Client: The target is the thioesterase putative domain-containing protein from a BD1-7 clade bacterium.

Target sequence: MTNTLIDRLSEFVNENLPLMVNMGVSVESYDSKELVIQAPLSLNHNDKGTGFGGSLYCLCVMDAIGLAFMKCFEHGIDPDLVVGRAEIEYKAPVNSKNIQARSVSPDDKQWDEFFRDYEEFGKAAISLESHIHENGSVAVTFRGRFAIIGER

Starting nanobody: QVQLQESGGGLVQAGESLRLSCAASGGIVRIRIMGWFRQAPGKEREFVASIMLSFGLPYAMDFVKGRFTISRDNSKNTLYLQMNSLKPEDTAVYYCAAREGRRRSTKEGDYDYWGQGTQVTVSS

Predicted complex (target, then binder):
């Protein structure tokens, strides 16, 4: 199941998200608790040779929404997901040649509420995070509010 | 408006393989999930397998796991069922079905469109 989900998300990104392809984004790993996606610094650097802020945002938001996709897939739902509110903090330069964004799943109780709300009201929302580390410390912190849109 | 046409059925010997196809046409952009059901003589129609078209994510009942594989082509307008190690108990009319809803379902009443069926007969 996990390897199949990685393959399906990767195919979706490659077929439908040309910006992510141009950034060189790939899915590194997924274990039902954490989604890790990555992109090369060589395609995503600023004029100083460190991670370009716009690319770091794109990587983080895609990592977080990707986790929500994975959770929907596990629950048998083909989701229509959007981000409504997002915050990012650039705490330190990112200069690793392979930039990794990590999104750790919130507690299962929050997913239970999310899917219960979707069943009852045809819509739900959840807060998700993504982080990029450099030298063992958090270099970028992303937090977003993601919604599943109901049928119209 | 959505039209589903099965093909690939026939008579085979136990242990052999068969691949069913289902061509979808019409307003297929609204279809989220496609699947296969089967109906043996004197029995109710039963769910076999389904796939989420956008992501190609399959789901199958335990009684066919390891023997049957559901898939779809890159254009997402053709559904396949690869049936290996066929048994006489697999003899049935196989129906292609499609669902506009986003949640996967094993219930025939949740599927919006149906093909006419293709006969699969497995002799011992």
């Amino acid at each position: 199941m996990t390897n199949t989900l990685i393959d399906r998300l990767s195919e979706f990104v490659n077929e439908n998200l040309p910006l992510m392809v141009n950034m060189g984004v790939s899915v590194e790993s997924y274990d039902s608790k954490e989604l890790v996606i990555q992109a090369p610094l060589s395609l995503n650097h600023n004029d100083k040779g460190t991670g370009f802020g716009g690319s770091l945002y794109c990587l983080c938001v895609m990592d977080a929404i990707g986790l929500a996709f994975m959770k929907c897939f596990e629950h048998g739902i083909d989701p229509d997901l959007v981000v409504g509110r997002a915050e990012i903090e650039y705490k330190a330069p990112v200069n690793s040649k392979n930039i990794q964004a990590r999104s750790v799943s919130p507690d299962d109780k929050q997913w239970d509420e999310f899917f219960r709300d979707y069943e009852e009201f045809g819509k739900a929302a959840i807060s998700l995070e993504s982080h990029i580390h450099e030298n063992g410390s958090v270099a970028v912190t992303f937090r977003g509010r993601f919604a599943i849109i109901g049928e119209r | 408006q959505v039209q589903l046409q099965e093909s690939g059925g026939g008579l085979v010997q136990a242990g052999e393989s068969l691949r069913l196809s289902c061509a979808a046409s019409g307003g297929i952009v609204r279809i989220r999930i496609m699947g296969w059901f089967r109906q043996a003589p004197g029995k109710e129609r039963e769910f076999v397998a389904s796939i989420m078209l956008s992501f190609g994510l399959p789901y199958a009942m335990d009684f066919v796991k390891g023997r049957f594989t559901i898939s779809r082509d890159n254009s997402k307008n053709t559904l396949y069922l690869q049936m290996n190690s066929l048994k006489p108990e697999d003899t049935a009319v196989y129906y292609c079905a499609a669902r506009e809803g986003r949640r996967r379902s094993t219930k025939e009443g949740d599927y919006d469109y149906w093909g006419q069926g293709t006969q699969v007969t497995v002799s011992s």

Consultant: All structures and effects on binding here are computed predictions, not measurements.

Client: Numbering straight along each chain, the first mutant has L57E and R103H in the binder. What happens?

Consultant: Leu57 in CDR2 rests against the target's Leu5 and Phe73. Arg103 in CDR3 touches target Ile77, hydrogen-bonds to the His75 backbone and forms a salt bridge with Glu119. The modelled interface deteriorates sharply, leaving no reliable placement for the nanobody. A carboxylate probably suits the hydrophobic patch poorly, but either edit could be responsible.

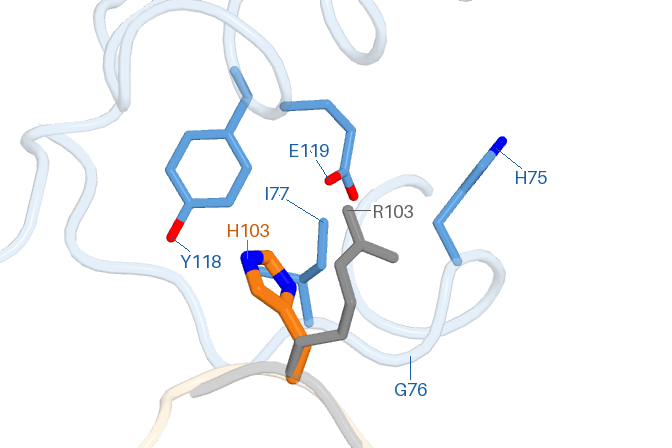
R103H is overlaid on the earlier pose near target His75, Ile77 and Glu119, with the old side chain gray, the new one orange and target residues blue. In every panel, a dashed line is a polar contact in that particular model; a bond that most other predictions lack is treated as absent in the text.

Client: What about R32K with R102I?

Consultant: Arg32 in CDR1 only grazes target Asp78. Arg102 in CDR3 hydrogen-bonds to the Asp78 backbone and makes salt bridges with target Asp80 and Glu151. This pair causes a large deterioration, and no dependable complex emerges. Isoleucine cannot supply arginine's polar side-chain contacts, a plausible cause, though the edits are not separated.

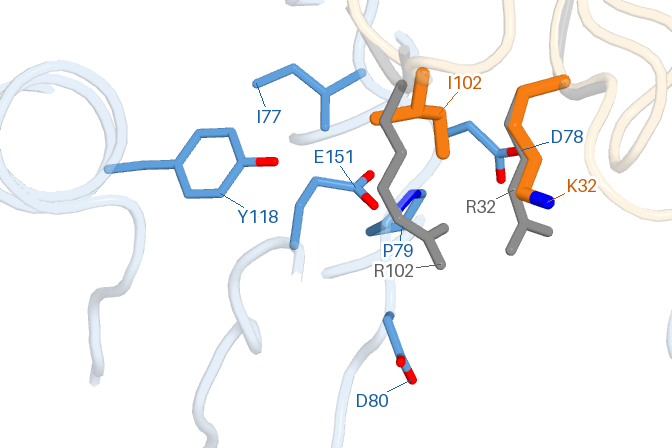
R102I and R32K are overlaid on the earlier pose near target Asp78, Asp80 and Glu151.

Client: And R32L with F55D?

Consultant: Arg32 is peripheral, whereas Phe55 in CDR2 nestles among the target's Phe12, Phe69 and Phe73, its backbone hydrogen-bonded to Arg8. The modelled interface deteriorates badly, and the binder's position becomes uncertain. Putting a small charged group into an aromatic cluster is likely costly, although R32L may contribute.

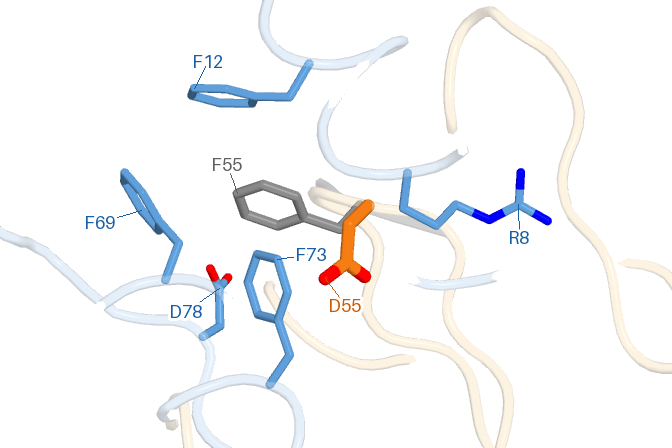
F55D is superimposed on the earlier pose among target Phe12, Phe69 and Phe73.

Client: How do M52I and R104N fare?

Consultant: Met52 in CDR2 lies along the target loop of Gly76, Ile77 and Asp78, while Arg104 in CDR3 pairs backbone to backbone with Gly76. The deterioration is severe, with no trustworthy arrangement of the two chains. Branched isoleucine might fit the loop poorly, or asparagine might alter the CDR3 backbone; this mutant cannot distinguish them.

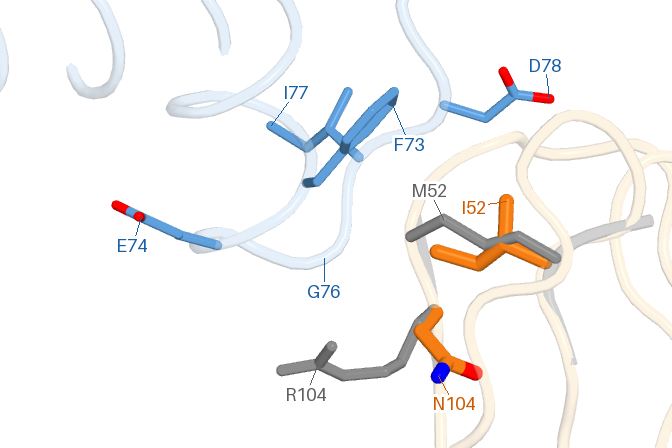
M52I and R104N are placed on the earlier pose beside target Gly76, Ile77 and Asp78.

Client: What does R103I do alone?

Consultant: It replaces the arginine that reaches target His75, Ile77 and Glu119. The modelled interface improves, and this mutant becomes the working design. Ile103 gives up the hydrogen bond and salt bridge, keeps touching Ile77 and adds target Tyr118. Hydrophobic packing appears to be worth more here than those polar contacts, which must compete with water.

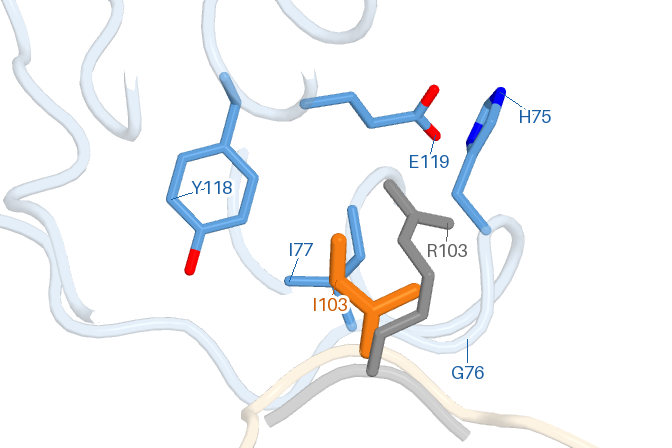
R103I is shown with target His75, Ile77, Tyr118 and Glu119.

Client: Suppose M52F is added to that.

Consultant: Met52 covers the target from Gly76 to Asp78. The modelled interface is essentially unchanged, so the working design keeps methionine. Phe52 holds the same loop and also reaches target Phe73. Binder Ser54 gains a hydrogen bond to Asp78, while binder Phe55 exchanges packing against Phe69 for Arg8. The ring seems to fit without a net benefit.

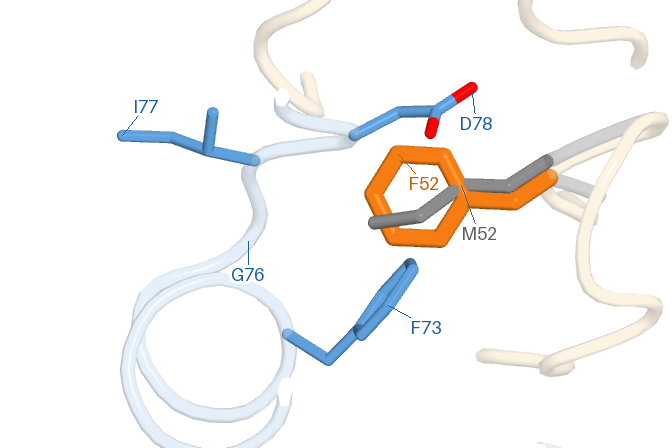
M52F is shown against target Phe73, Gly76, Ile77 and Asp78.

Client: What about E100R?

Consultant: Glu100 in CDR3 has no consistent contact with the target. With the charge reversed, the modelled interface improves, and E100R joins R103I in the working design. Arg100 forms a salt bridge with target Glu151. Nearby, binder Arg99 hydrogen-bonds to the backbone of target Arg152, and binder Arg102 adds contact with Gly150 and a backbone pairing with Glu151. A positive charge probably suits this acidic neighbourhood better than a negative one.

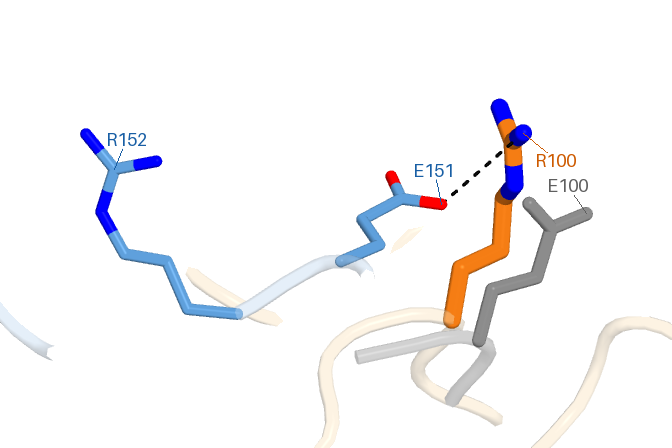
E100R is shown beside target Glu151 and Arg152.

Client: How about I103V together with R104Y?

Consultant: Ile103 now sits against target Ile77, Tyr118, Glu119 and Arg152, and Arg104 still pairs with target Gly76. The modelled interface deteriorates greatly. Tyr104 preserves the backbone bond, but Val103 merely skims His75, Gly76 and Ile77. CDR2 contacts shift too, with Phe55 losing target Asp78 and Pro79. Valine may be too short to fill its site, though the tyrosine could share the blame.

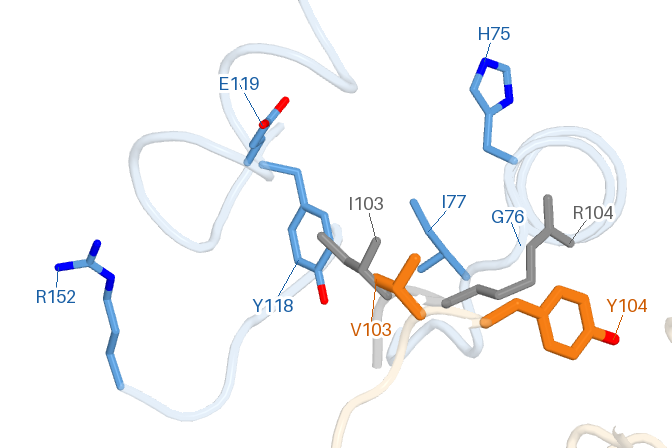
I103V and R104Y are shown with target Gly76, Ile77, Tyr118 and Arg152.

Client: And R102L by itself?

Consultant: In the working design, Arg102 pairs with the backbones of target Asp78 and Glu151. Its side chain also hydrogen-bonds to the Asp78 backbone and forms salt bridges with Asp78 and Asp80. A steep deterioration follows, with no credible docking. This single edit shows that the position matters, presumably because leucine offers neither the charge nor the side-chain hydrogen bonding.

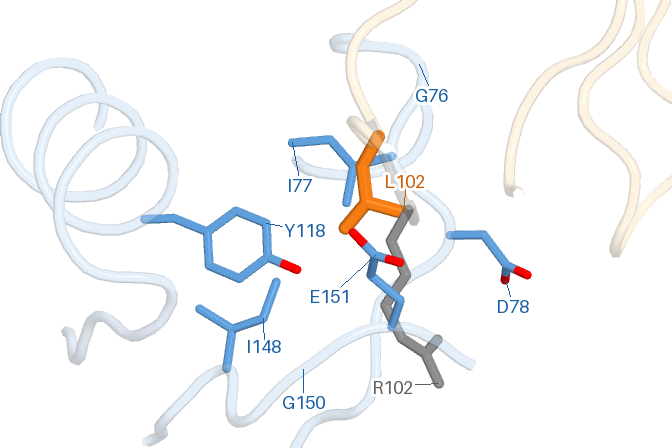
R102L is shown near target Asp78, Gly150 and Glu151.

Client: What happens when M52F comes with L57V?

Consultant: Met52 lies on the target's Gly76 to Asp78 loop, and Leu57 touches target Leu5, Arg8 and Phe73. The modelled interface improves, so both edits enter the working design. Phe52 adds Phe73, while Val57 keeps leucine's partners. Binder Pro58 meets target Thr4, and binder Arg102 pairs with the Arg152 backbone.

There are costs: binder Phe55 loses Asp78 and Pro79, binder Arg99 loses its hydrogen bond, and framework Arg72 approaches the like-charged target Arg8. A smaller residue at 57 may help the ring settle, but L57V is never tested alone, so the credit belongs to the pair.

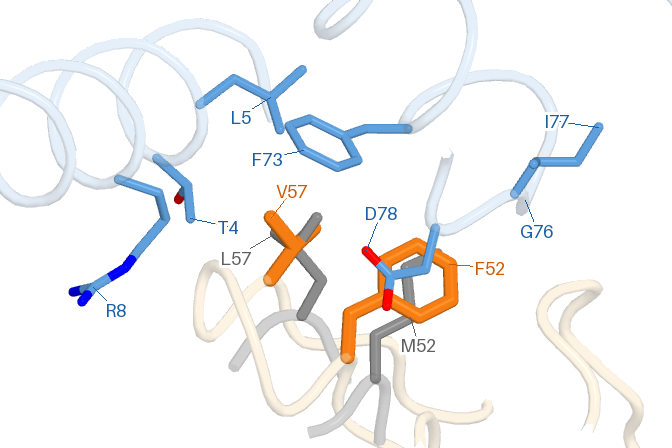
M52F and L57V are shown with target Leu5, Arg8, Phe73 and Ile77.

Client: What do S54L and R102T do?

Consultant: Ser54 in CDR2 brushes target Phe12 and Asp78. Arg102 now hydrogen-bonds with target Asp78 and Arg152, without its earlier salt bridges. The modelled interface deteriorates heavily, and no clear binding mode remains. Threonine probably cannot reach the Asp78 backbone as arginine's side chain does, and leucine at 54 might add crowding.

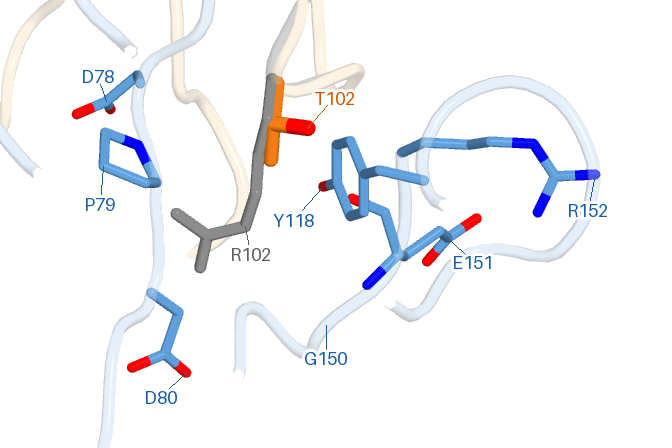
R102T is overlaid on the earlier pose near target Asp78, Asp80 and Arg152.

Client: And R99G?

Consultant: Arg99 in CDR3 makes only glancing contact with target Arg152. The deterioration is large, and the nanobody cannot be placed with confidence. That faint contact does not explain the result. Arginine may support the shape of CDR3, or glycine may leave the loop too flexible.

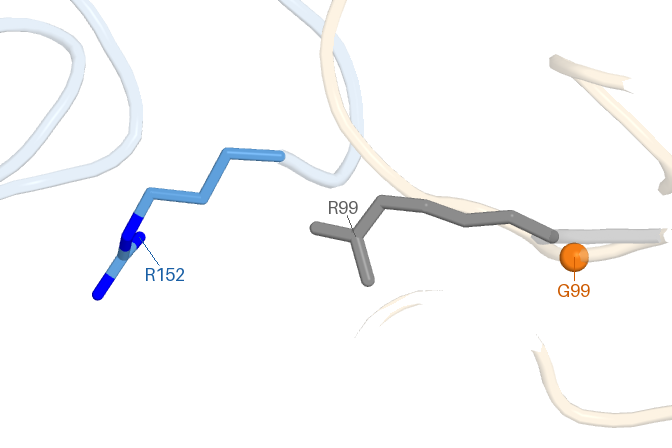
R99G is superimposed on the earlier pose beside target Arg152.

Client: How does G56K turn out?

Consultant: Gly56 in CDR2 lightly touches target Arg8. The modelled interface holds about level, and the edit is not carried forward. Lys56 forms a salt bridge with target Glu11, binder Ser54 bonds to Asp78, and binder Phe55 gains Arg8 and Leu9. The new charge pair may only repay the cost of shedding water and restraining a flexible lysine.

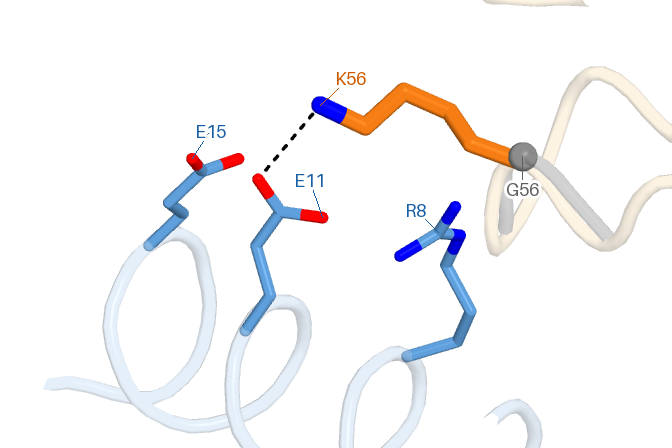
G56K is shown with target Arg8, Glu11 and Glu15.

Client: What about S54F with R99D?

Consultant: Both old residues make marginal contacts, Ser54 with target Phe12 and Asp78, and Arg99 with target Arg152. Here the modelled interface deteriorates drastically, giving no convincing complex. As with R99G, losing the arginine may unsettle CDR3, though a bulky ring at 54 could also interfere.

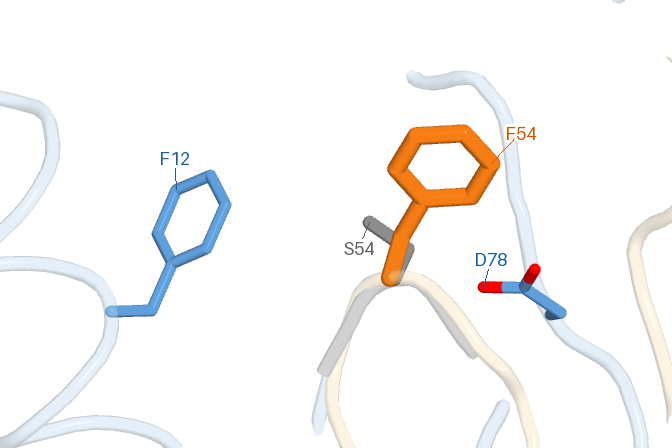
S54F is placed on the earlier pose near target Phe12 and Asp78.

Client: And R100V with R102G?

Consultant: Arg100 no longer has a persistent partner in the working design, while Arg102 bonds to target Asp78 and Arg152. The mutant brings a major deterioration, and its bound position is unresolved. This agrees with the other replacements of Arg102, since glycine removes the hydrogen-bonding side chain entirely. The share due to R100V is unknown.

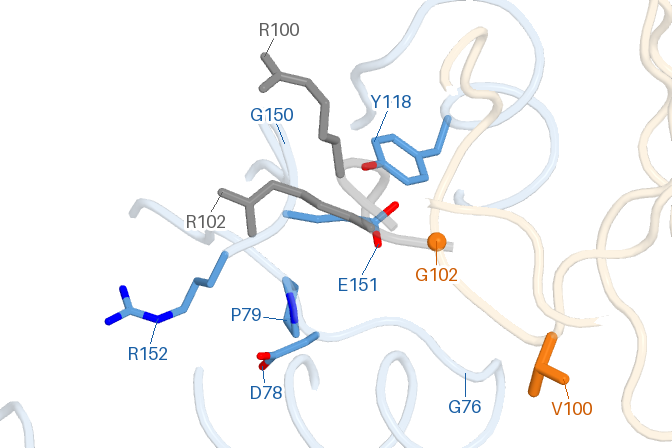
R102G and R100V are shown near target Asp78, Glu151 and Arg152.

Client: What comes of F52W with G101Y?

Consultant: Phe52 presses against target Phe73 and the Gly76 to Asp78 loop, and Gly101 in CDR3 just reaches target Arg152. The modelled interface deteriorates sharply, with no reliable geometry to inspect. Tryptophan may be too large for the site, or CDR3 may need a backbone turn that glycine makes easily.

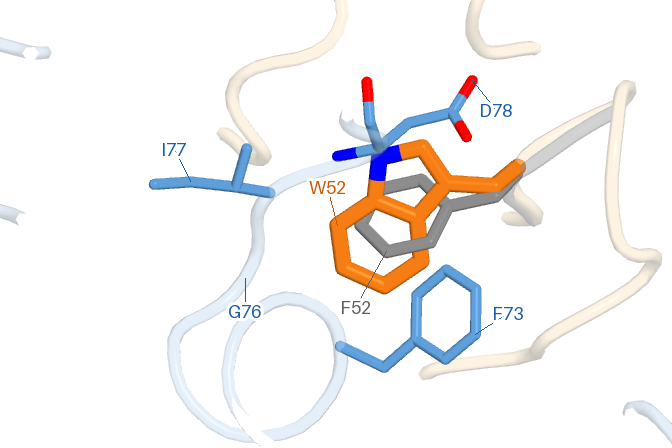
F52W is overlaid on the earlier pose against target Phe73, Gly76, Ile77 and Asp78.

Client: And R104Y alone?

Consultant: Arg104 rests on target Gly76, sharing a backbone hydrogen bond. The modelled interface deteriorates, though not as steeply as when I103V accompanies this edit. Tyr104 keeps both contacts, and binder Ser54 and Tyr59 even gain hydrogen bonds to target Asp78 and the Phe73 backbone, respectively. The contacts therefore do not explain the loss; removing a positive charge near acidic target residues is one possibility.

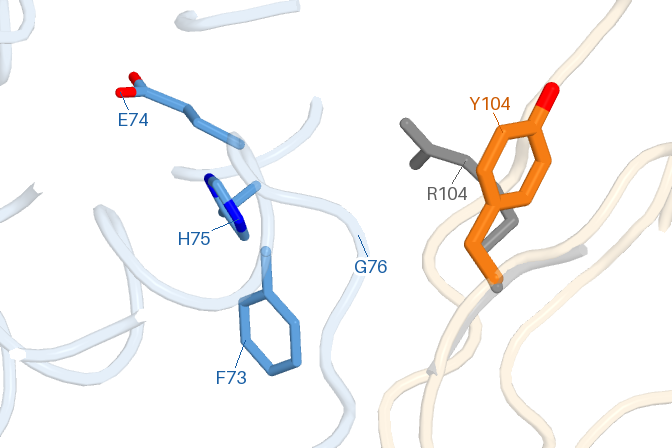
R104Y is shown beside target Phe73, Glu74, His75 and Gly76.

Client: Which design comes out best overall?

Consultant: The working design carrying M52F, L57V, E100R and R103I does. Its modelled interface improves greatly over the start and is predicted with confidence.

Final sequence: QVQLQESGGGLVQAGESLRLSCAASGGIVRIRIMGWFRQAPGKEREFVASIFLSFGVPYAMDFVKGRFTISRDNSKNTLYLQMNSLKPEDTAVYYCAARRGRIRSTKEGDYDYWGQGTQVTVSS

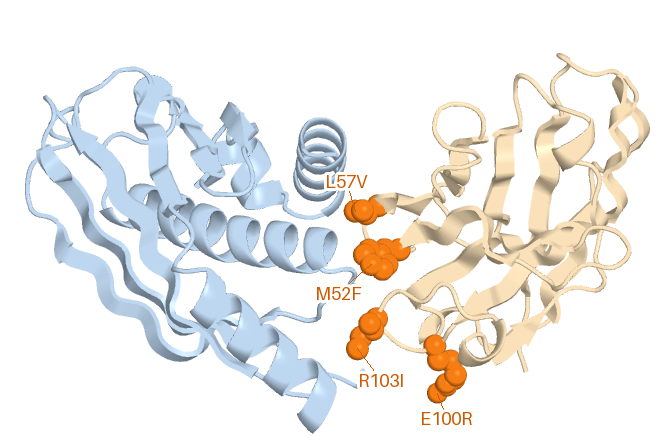
The whole final complex shows the target in pale blue and the binder in pale orange, with the M52F, L57V, E100R and R103I side chains as orange spheres.

Client: So what does this target want from a binder?

Consultant: The predictions favor a hydrophobic CDR2 gathered around target Phe73. That means phenylalanine at binder position 55 for the aromatic cluster, and Phe52 paired with Val57 to cover the Gly76 to Asp78 loop and the helix bearing Leu5 and Arg8.

In CDR3, they favor arginine at 102 for hydrogen bonding to target Asp78, isoleucine at 103 against target Tyr118, and arginine at 104, whose backbone pairs with target Gly76. Arginine is also preferred over glycine at 99 and over glutamate at 100, although neither position ends with a firm contact.

They argue most directly against leucine at 102, glycine at 99 and tyrosine at 104. Acidic residues at 55 or 57, valine at 103, tryptophan at 52 and bulky groups at 54 or 101 also look risky, but that evidence comes only from paired edits.